A binding site that mixes exposed hydrophobic side chains, acidic groups and open backbone poses a problem of matching: a binder has to cover the nonpolar surface without burying polar groups that lack a partner. The site examined here, on the Lipo-like protein from Caulobacteraceae, spread such groups across strands and loops. A script introduced substitutions into a nanobody (VHH), and each variant was compared with the best design up to that point, termed the reference. Structures and outcomes alike were predicted, and nothing was measured.

Target sequence: MQPPAGTAEVTGSVIYRERIMLAPPGVVTVTLADTSPMDAPAKVIATQVISDVRAPPINFKLAYDPAKIIPNHTYSVSARIEVDGKLRFITDTHTPVITRGAPTHVEMIAVGVPQT

Starting nanobody sequence: EVQLVESGGGLVQAGDSLRLSCTASGRSISDYVVAWFRQAPGKEREFVSVIYLALRRTDYADSVRGRFSISADSAKNTVYLQMNSLKPEDTAVYYCAVTELGLGIRFIKTGKALHWGQGTQVTVSS

Modelled complex:
């Protein structure tokens, strides 16, 4: 069975290990980017913004055009969780996807930003 | 968008100290992972130090650990590299660089950055 032309997906979840509910609810931004350039900005391929988030897991689907994927490039996903416009959790591990043997379904762990 | 300007380089003698500054404009340094790299003549650019302000984390290359210290002053939008006990082997152009939060502190160590400064020369005479 061939995948649908012109779309493919990176899917997965974001969790954090702290046993807390987000109050008020958070906003999670998940980003897929081409992180290959050494001396140039990463090129954002797709972004999903997920609102009204109260607790993990936070499931995501990032659509991309497989015809635009360059096989020897590195593609990465990352996530951030904001509450009241302030960063509360952020991923702190490089998560490669799509190419060079990397998967298209991943689970990410976000770490807590120190509170002051 | 973000622009980075390094300063504080110069000619010093072995054993001296020097402090480099990397001042950002356009965006806050707290929006980034900020790192110092250096490139000696005829060598590849190498990682020196990194600060992840959002997570209050720092790291150093083994060759500078214990001698160099990275810090930040958010009010001045500036990251500093304090270089103590300088050696002739520390001679290089020093660059500051930033990358996105969320890719991990190890990501910038590979030399992949969103923006680079123009660099500042440090020369350590024996």
């Amino acid at each position: 069975m061939q995948p649908p032309a012109g779309t493919a997906e990176v899917t997965g979840s974001v969790i954090y290990r702290e046993r807390i509910m987000l109050a008020p609810p958070g906003v999670v931004t998940v980003t897929l980017a081409d992180t290959s350039p050494m001396d140039a900005p990463a090129k954002v391929i797709a972004t999903q913004v997920i609102s009204d988030v109260r607790a993990p897991p936070i499931n995501f689907k990032l659509a991309y055009d497989p015809a635009k994927i360059i096989p020897n490039h590195t593609y990465s996903v990352s996530a951030r969780i904001e509450v009241d416009g302030k960063l509360r959790f952020i991923t702190d591990t490089h998560t490669p996807v799509i190419t060079r043997g990397a998967p298209t379904h991943v689970e990410m762990i976000a770490v807590g930003v120190p509170q002051t | 968008e973000v622009q980075l300007v390094e300063s504080g380089g110069g000619l010093v003698q072995a054993g001296d100290s020097l402090r480099l500054s990397c001042t950002a404009s356009g965006r806050s340094i707290s929006d980034y992972v900020v790192a110092w790299f250096r490139q000696a003549p005829g060598k590849e650019r190498e990682f020196v130090s990194v600060i992840y302000l959002a997570l209050r984390r720092t790291d150093y290359a083994d060759s500078v650990r214990g001698r160099f210290s990275i810090s930040a002053d958010s009010a001045k939008n500036t990251v500093y590299l304090q270089m103590n006990s300088l050696k002739p082997e520390d001679t290089a152009v020093y660059y500051c660089a930033v990358t996105e939060l969320g890719l991990g502190i190890r990501f910038i160590k590979t030399g992949k950055a969103l923006h680079w400064g123009q660099g500042t020369q440090v020369t350590v005479s024996s």

Residues were numbered sequentially along each chain, not by an antibody scheme.

## Variant 1: R57D

Binder R57, in CDR2, formed a salt bridge with target D92. The R57D variant ranked lower than the starting design, which remained the reference. It could not be placed reliably on the target, probably because the substitution removed the ion pair and brought like charges together.

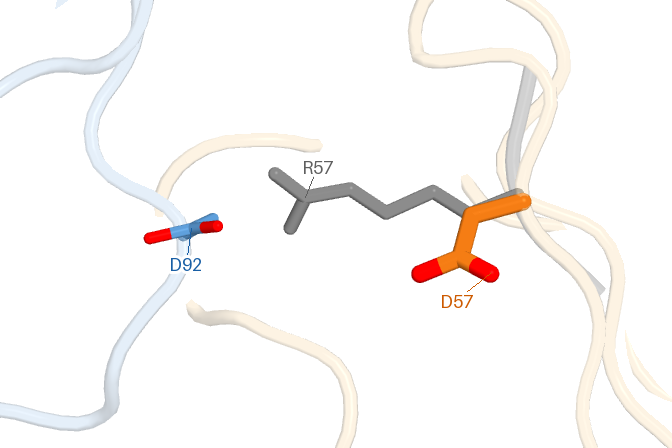
R57D beside target D92, with the old side chain in gray, the new one in orange and the target in blue. In every panel, a dashed line is a polar contact in that particular model; a bond that most other predictions lack is treated as absent in the text.

## Variant 2: T110S

T110S removed a methyl group from a CDR3 residue that only grazed target M38. The ranking was essentially unchanged, and the reference was kept. Serine made the same marginal contact, suggesting that the methyl contributed little.

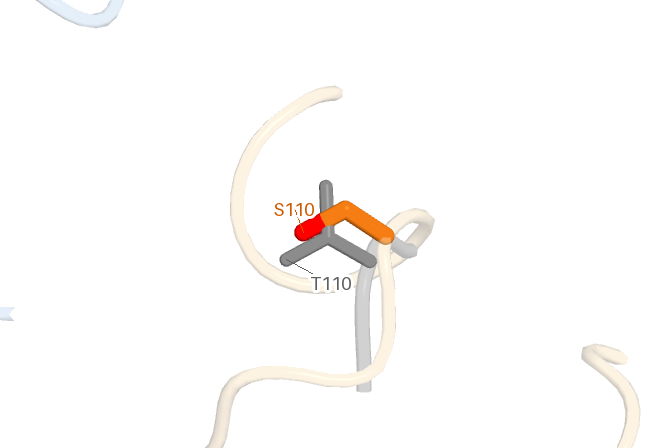
T110S, with no target residue near enough to be drawn.

## Variant 3: I105K and F107N

In CDR3, binder I105 lightly touched target D92, while binder F107 rested against target T35 and H94. Together, I105K and F107N underperformed in silico and were discarded. No dependable pose emerged. Loss of nonpolar surface may have unsettled the loop, but the effect could not be assigned to either substitution.

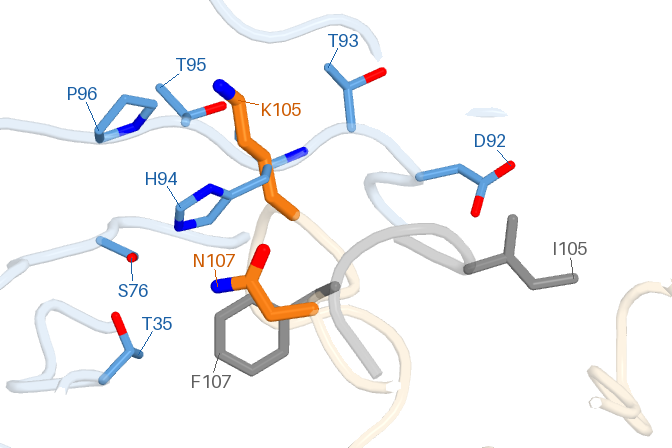
I105K and F107N laid onto the earlier design's pose, near target T35, D92 and H94.

## Variant 4: L103M

L103M altered a CDR3 residue whose backbone was hydrogen-bonded to that of target H94. This variant scored below the reference and was dropped. Its binding mode was uncertain. Methionine is also hydrophobic, but its flexible, unbranched chain may have supported the backbone pairing less well.

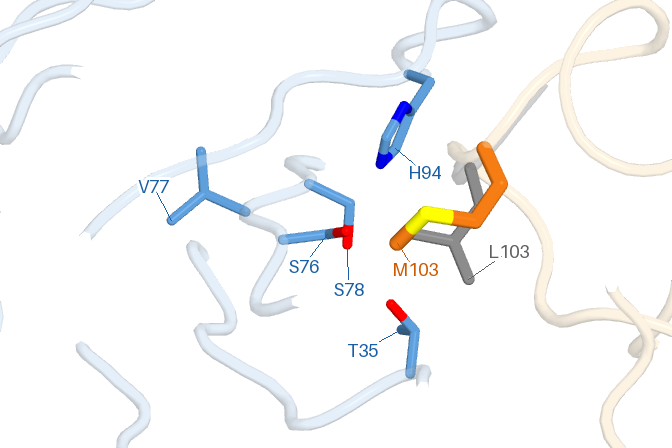
L103M among target T35, S76, V77, S78 and H94.

## Variant 5: Y52I

Binder Y52, in CDR2, made only glancing contact with target I90, T91 and D92. Y52I ranked higher and became the reference. The isoleucine just reached D92; elsewhere, binder W116 settled against target D39, and binder R45 lost its salt bridge to that residue. A smaller side chain may have let the nanobody seat differently, although the local contacts did not explain the gain.

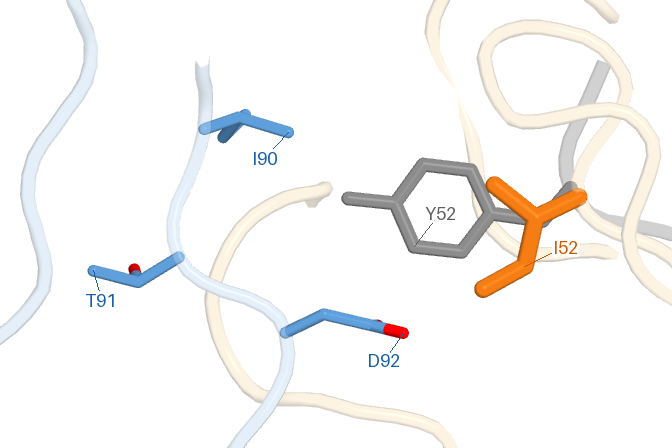
Y52I next to target I90, T91 and D92.

## Variant 6: L55N

L55N placed an amide in CDR2 where leucine had lain against target I90, D92, V111 and V113. The variant fell far below the reference in rank and was not retained. No reliable complex was predicted. Asparagine is close to leucine in size, so its polarity was the likely problem on this largely aliphatic patch.

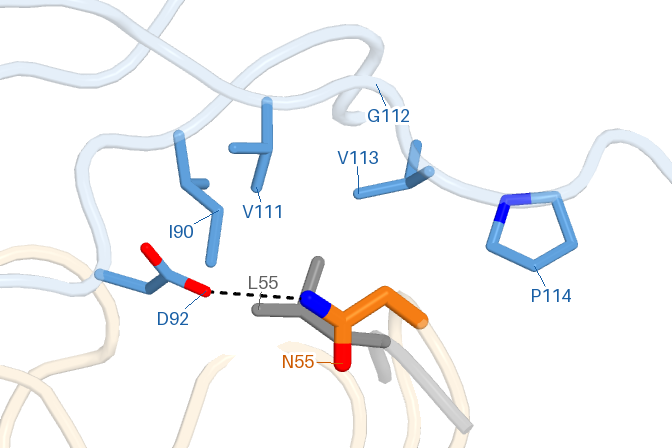
L55N facing target I90, D92, V111 and V113.

## Variant 7: A54R

Binder A54, also in CDR2, sat at the fringe of target V113 and P114. A54R outperformed the reference in silico and was carried forward with Y52I. The arginine lay against target L87 and V113, while binder L55 lost its packing with target I90. The long aliphatic stem of arginine probably covered hydrophobic surface beyond the reach of alanine.

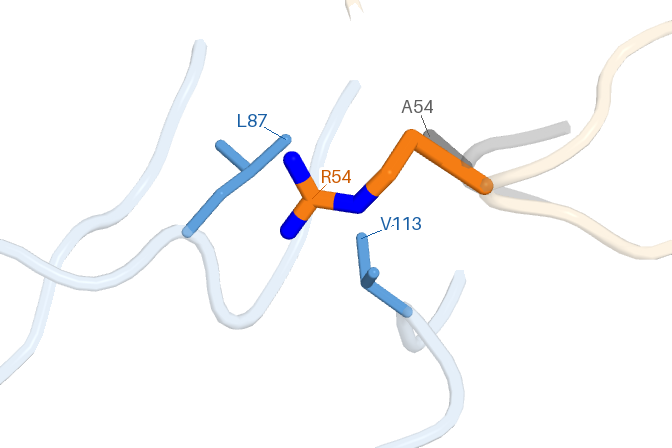
A54R with target L87 and V113.

## Variant 8: G102R

G102R added a long, charged side chain to a CDR3 glycine whose backbone hydrogen-bonded to target T91. It scored far below the reference, and glycine was kept. The backbone bond persisted, and the arginine contacted target T31, S78 and I90, with a hydrogen bond to S78. Binder A113 gained a backbone pairing with target A40, but binder L55 lost its packing with target D92. The added contacts may have come at the price of crowding or loop strain.

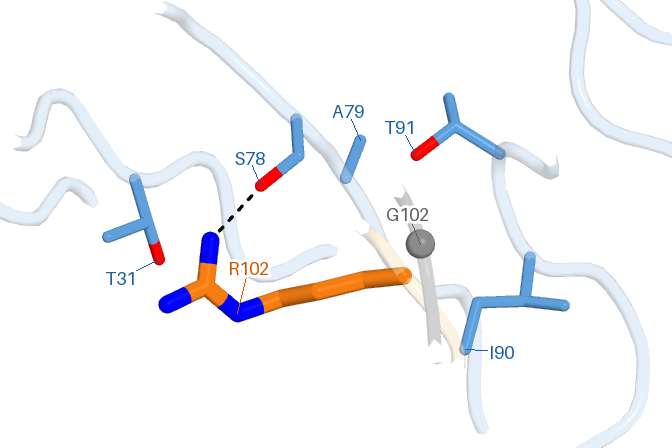
G102R among target T31, S78, A79, I90 and T91.

## Variant 9: T110F

Binder T110 still only brushed target M38 when T110F introduced an aromatic ring. The variant scored above the reference and replaced it. Phenylalanine made no closer contact with M38, but binder L55 regained target I90, and binder K112 packed against target T35 and hydrogen-bonded to the backbone of target P37. K112 gave up target S36, and binder W116 lost its hydrogen bond and packing with target D39. The benefit thus appeared indirect, perhaps arising from the conformation of CDR3.

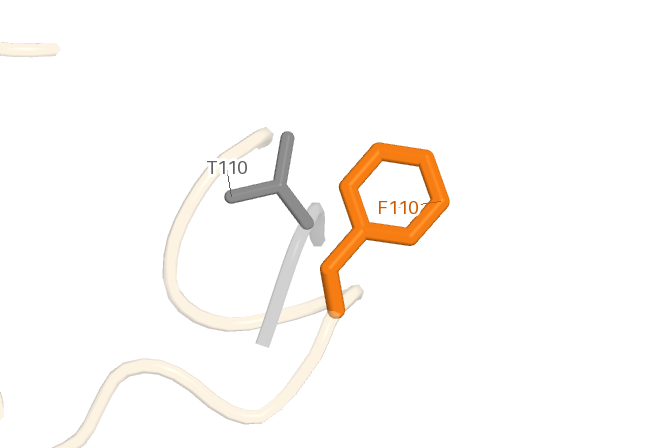
T110F, with no target residue within drawing distance.

## Variant 10: L55G and A113L

Binder L55 covered target I90, D92, V111 and V113, and binder A113, in CDR3, paired its backbone with that of target M38. Combining L55G with A113L gave a much lower ranking, and neither was kept. The prediction yielded no trustworthy pose. Uncovering the hydrophobic patch was a plausible cause, consistent with L55N, but the bulkier residue at 113 could also have contributed.

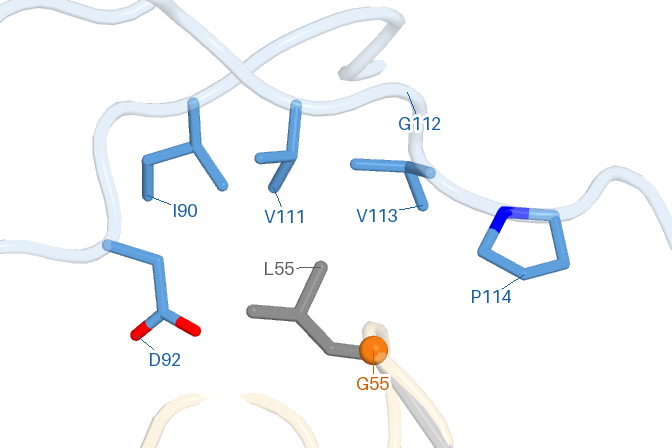
L55G laid onto the earlier design's pose, near target I90, D92, V111 and V113.

## Variant 11: L103Y and L114Y

L103Y and L114Y exchanged two CDR3 leucines for tyrosines. In the reference, binder L103 only skimmed target T35, S76 to S78 and T91 to H94, whereas binder L114 lay against target A40 and P41. The pair outperformed the reference in silico, and both were adopted. Y103 packed against T35, S76 and S78 and formed the backbone bond to H94 seen in the starting design; Y114 kept the partners of the leucine. A rigid ring with a polar tip may have suited the small hydroxyl-bearing residues facing position 103, although this variant did not separate the substitutions.

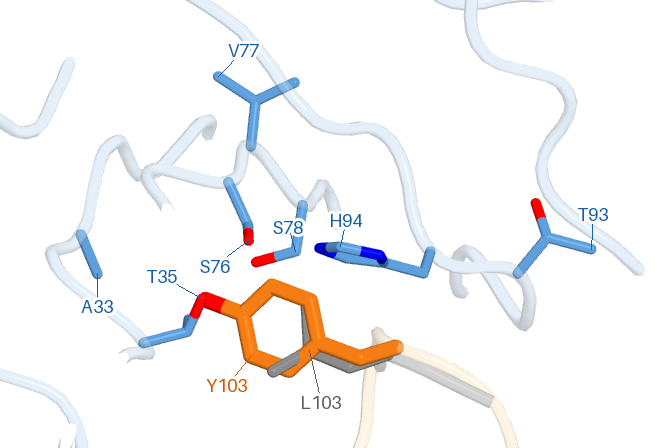
L103Y with target T35, S76, S78 and H94.

## Variant 12: R57W

R57W put an indole in place of the CDR2 arginine that was ion-paired with target D92. The variant ranked far lower, leaving the reference unchanged. Its placement on the target was unresolved. As with R57D, loss of the positive charge was the likely cause, here possibly compounded by bulk.

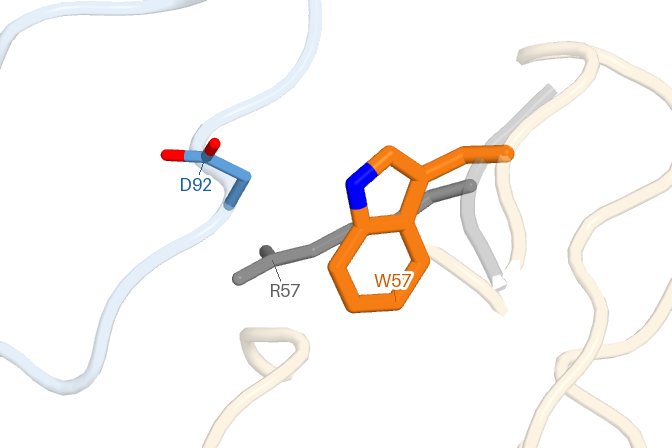
R57W beside target D92.

## Variant 13: G102S

Binder G102, hydrogen-bonded through its backbone to target T91, received a small polar side chain in G102S. This underperformed in silico by a wide margin and was rejected. Serine kept the bond and contacted target I90, and binder W116 gained a hydrogen bond to target D39. However, binder L55 and K112 lost their packing with target D92 and T35, respectively, and binder E100 lost its bond to the backbone of target A42. Taken with G102R, the result suggested a need for the minimal size or backbone freedom of glycine.

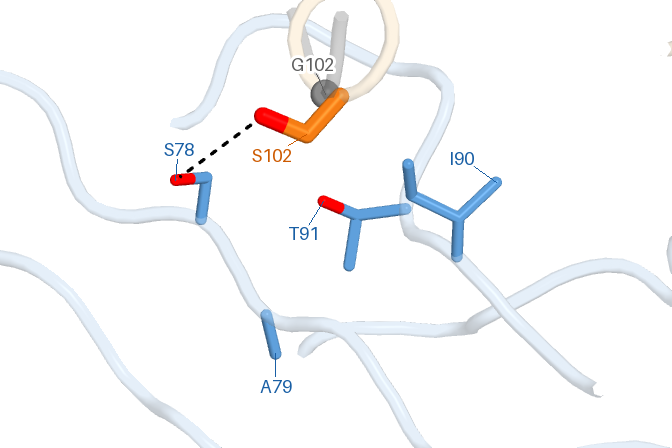
G102S near target S78, A79, I90 and T91.

## Variant 14: Y114A

Y114A removed the CDR3 ring that rested on target A40 and P41. The variant ranked about level with the reference, so tyrosine stayed. Alanine still contacted P41, binder A113 paired with the backbone of A40, and target D39 gained a salt bridge from binder R45 and a hydrogen bond from binder W116. The ring seemed dispensable, pointing to L103Y as the likelier source of the earlier gain, though these new bonds may have compensated for its loss.

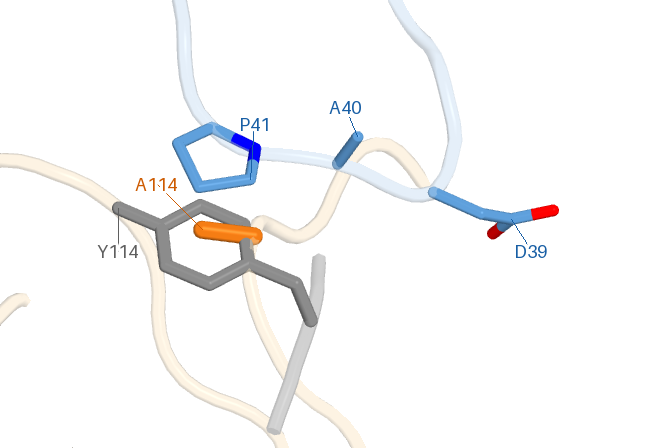
Y114A alongside target D39, A40 and P41.

## Variant 15: R57Y

R57Y offered target D92 a neutral hydrogen-bond donor in place of its arginine salt-bridge partner. It scored far below the reference and was set aside. The tyrosine found no consistent partner, and binder L55 lost its packing with target I90 and V113. New contacts from binder Y103 to target V77 and from binder W116 to target D39 evidently did not compensate. All three replacements at position 57 implied that the ion pair helped anchor CDR2.

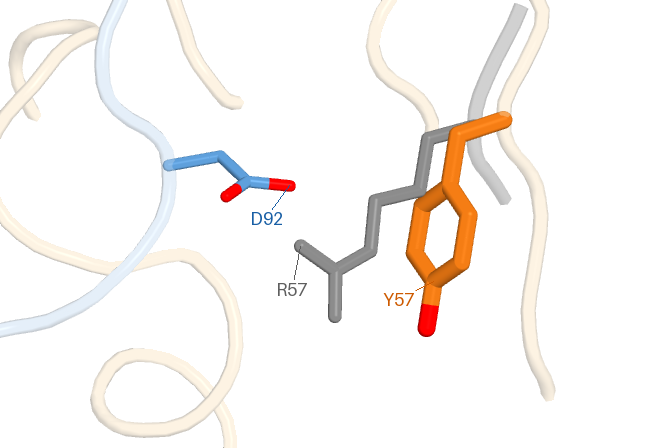
R57Y with target D92.

## Variant 16: Y103R

Binder Y103 lay against target T35, S76 and S78, with its backbone bonded to that of target H94. With Y103R, the ranking dropped sharply, and tyrosine was retained. No convincing pose was obtained. Like methionine, arginine may have been too flexible to fill this space well, and its charge could have been costly to bury.

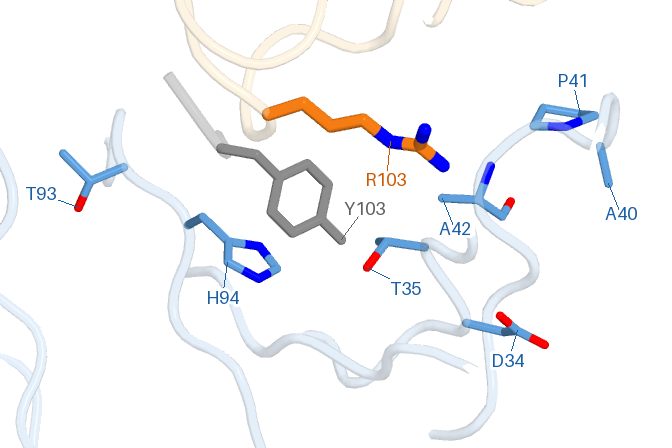
Y103R near target D34, T35, P41 and H94.

## Variant 17: F107Q

F107Q replaced the CDR3 ring that contacted target T35 and H94 with a polar amide. It scored on a par with the reference, which was kept. Glutamine retained the packing with H94 but not T35, while binder Y103 gained a hydrogen bond to target S78 and binder Y114 contacted target D39. An aromatic ring therefore appeared unnecessary here. The lower ranking of variant 3 may instead have reflected I105K, the shorter reach of asparagine or the different sequence background.

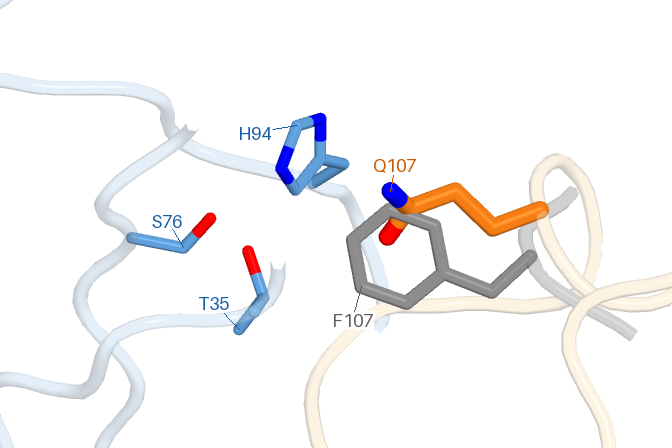
F107Q beside target T35, S76 and H94.

## Final design and interface preferences

The best design was variant 11, carrying Y52I, A54R, L103Y, T110F and L114Y. It ranked far higher than the starting nanobody, and its interface was predicted with confidence.

Final sequence: EVQLVESGGGLVQAGDSLRLSCTASGRSISDYVVAWFRQAPGKEREFVSVIILRLRRTDYADSVRGRFSISADSAKNTVYLQMNSLKPEDTAVYYCAVTELGYGIRFIKFGKAYHWGQGTQVTVSS

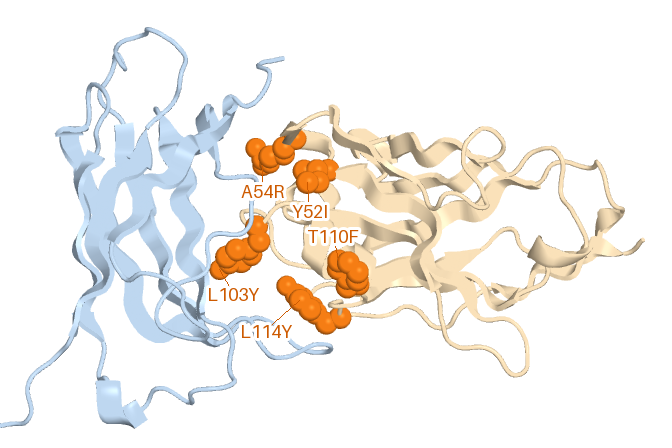
The final complex, with the target in pale blue, the binder in pale orange and side chains that differ from the start as orange spheres.

In CDR2, the predictions favored a hydrophobic leucine at binder position 55 over target I90, V111 and V113, and a positively charged arginine at 57 opposite target D92. Isoleucine at 52 and a long side chain at 54 were preferred to the starting residues. Binder R56, which was never varied, contacted target P114 and hydrogen-bonded to target T116.

In CDR3, they favored glycine at 102, bonded to target T91, and tyrosine at 103, covering target T35, S76 and S78 while pairing with the backbone of target H94. Binder L101 added packing against target I90, and binder E100, K112 and A113 hydrogen-bonded to the backbone of the target loop spanning T35 to A42. Phenylalanine was preferred at 110 despite little direct contact, whereas 107 tolerated glutamine and 114 tolerated alanine.

The changes to avoid, on these predictions, were a polar replacement for the leucine at binder position 55, an acidic or aromatic residue at 57, even a small side chain at 102, and a long, flexible one at 103.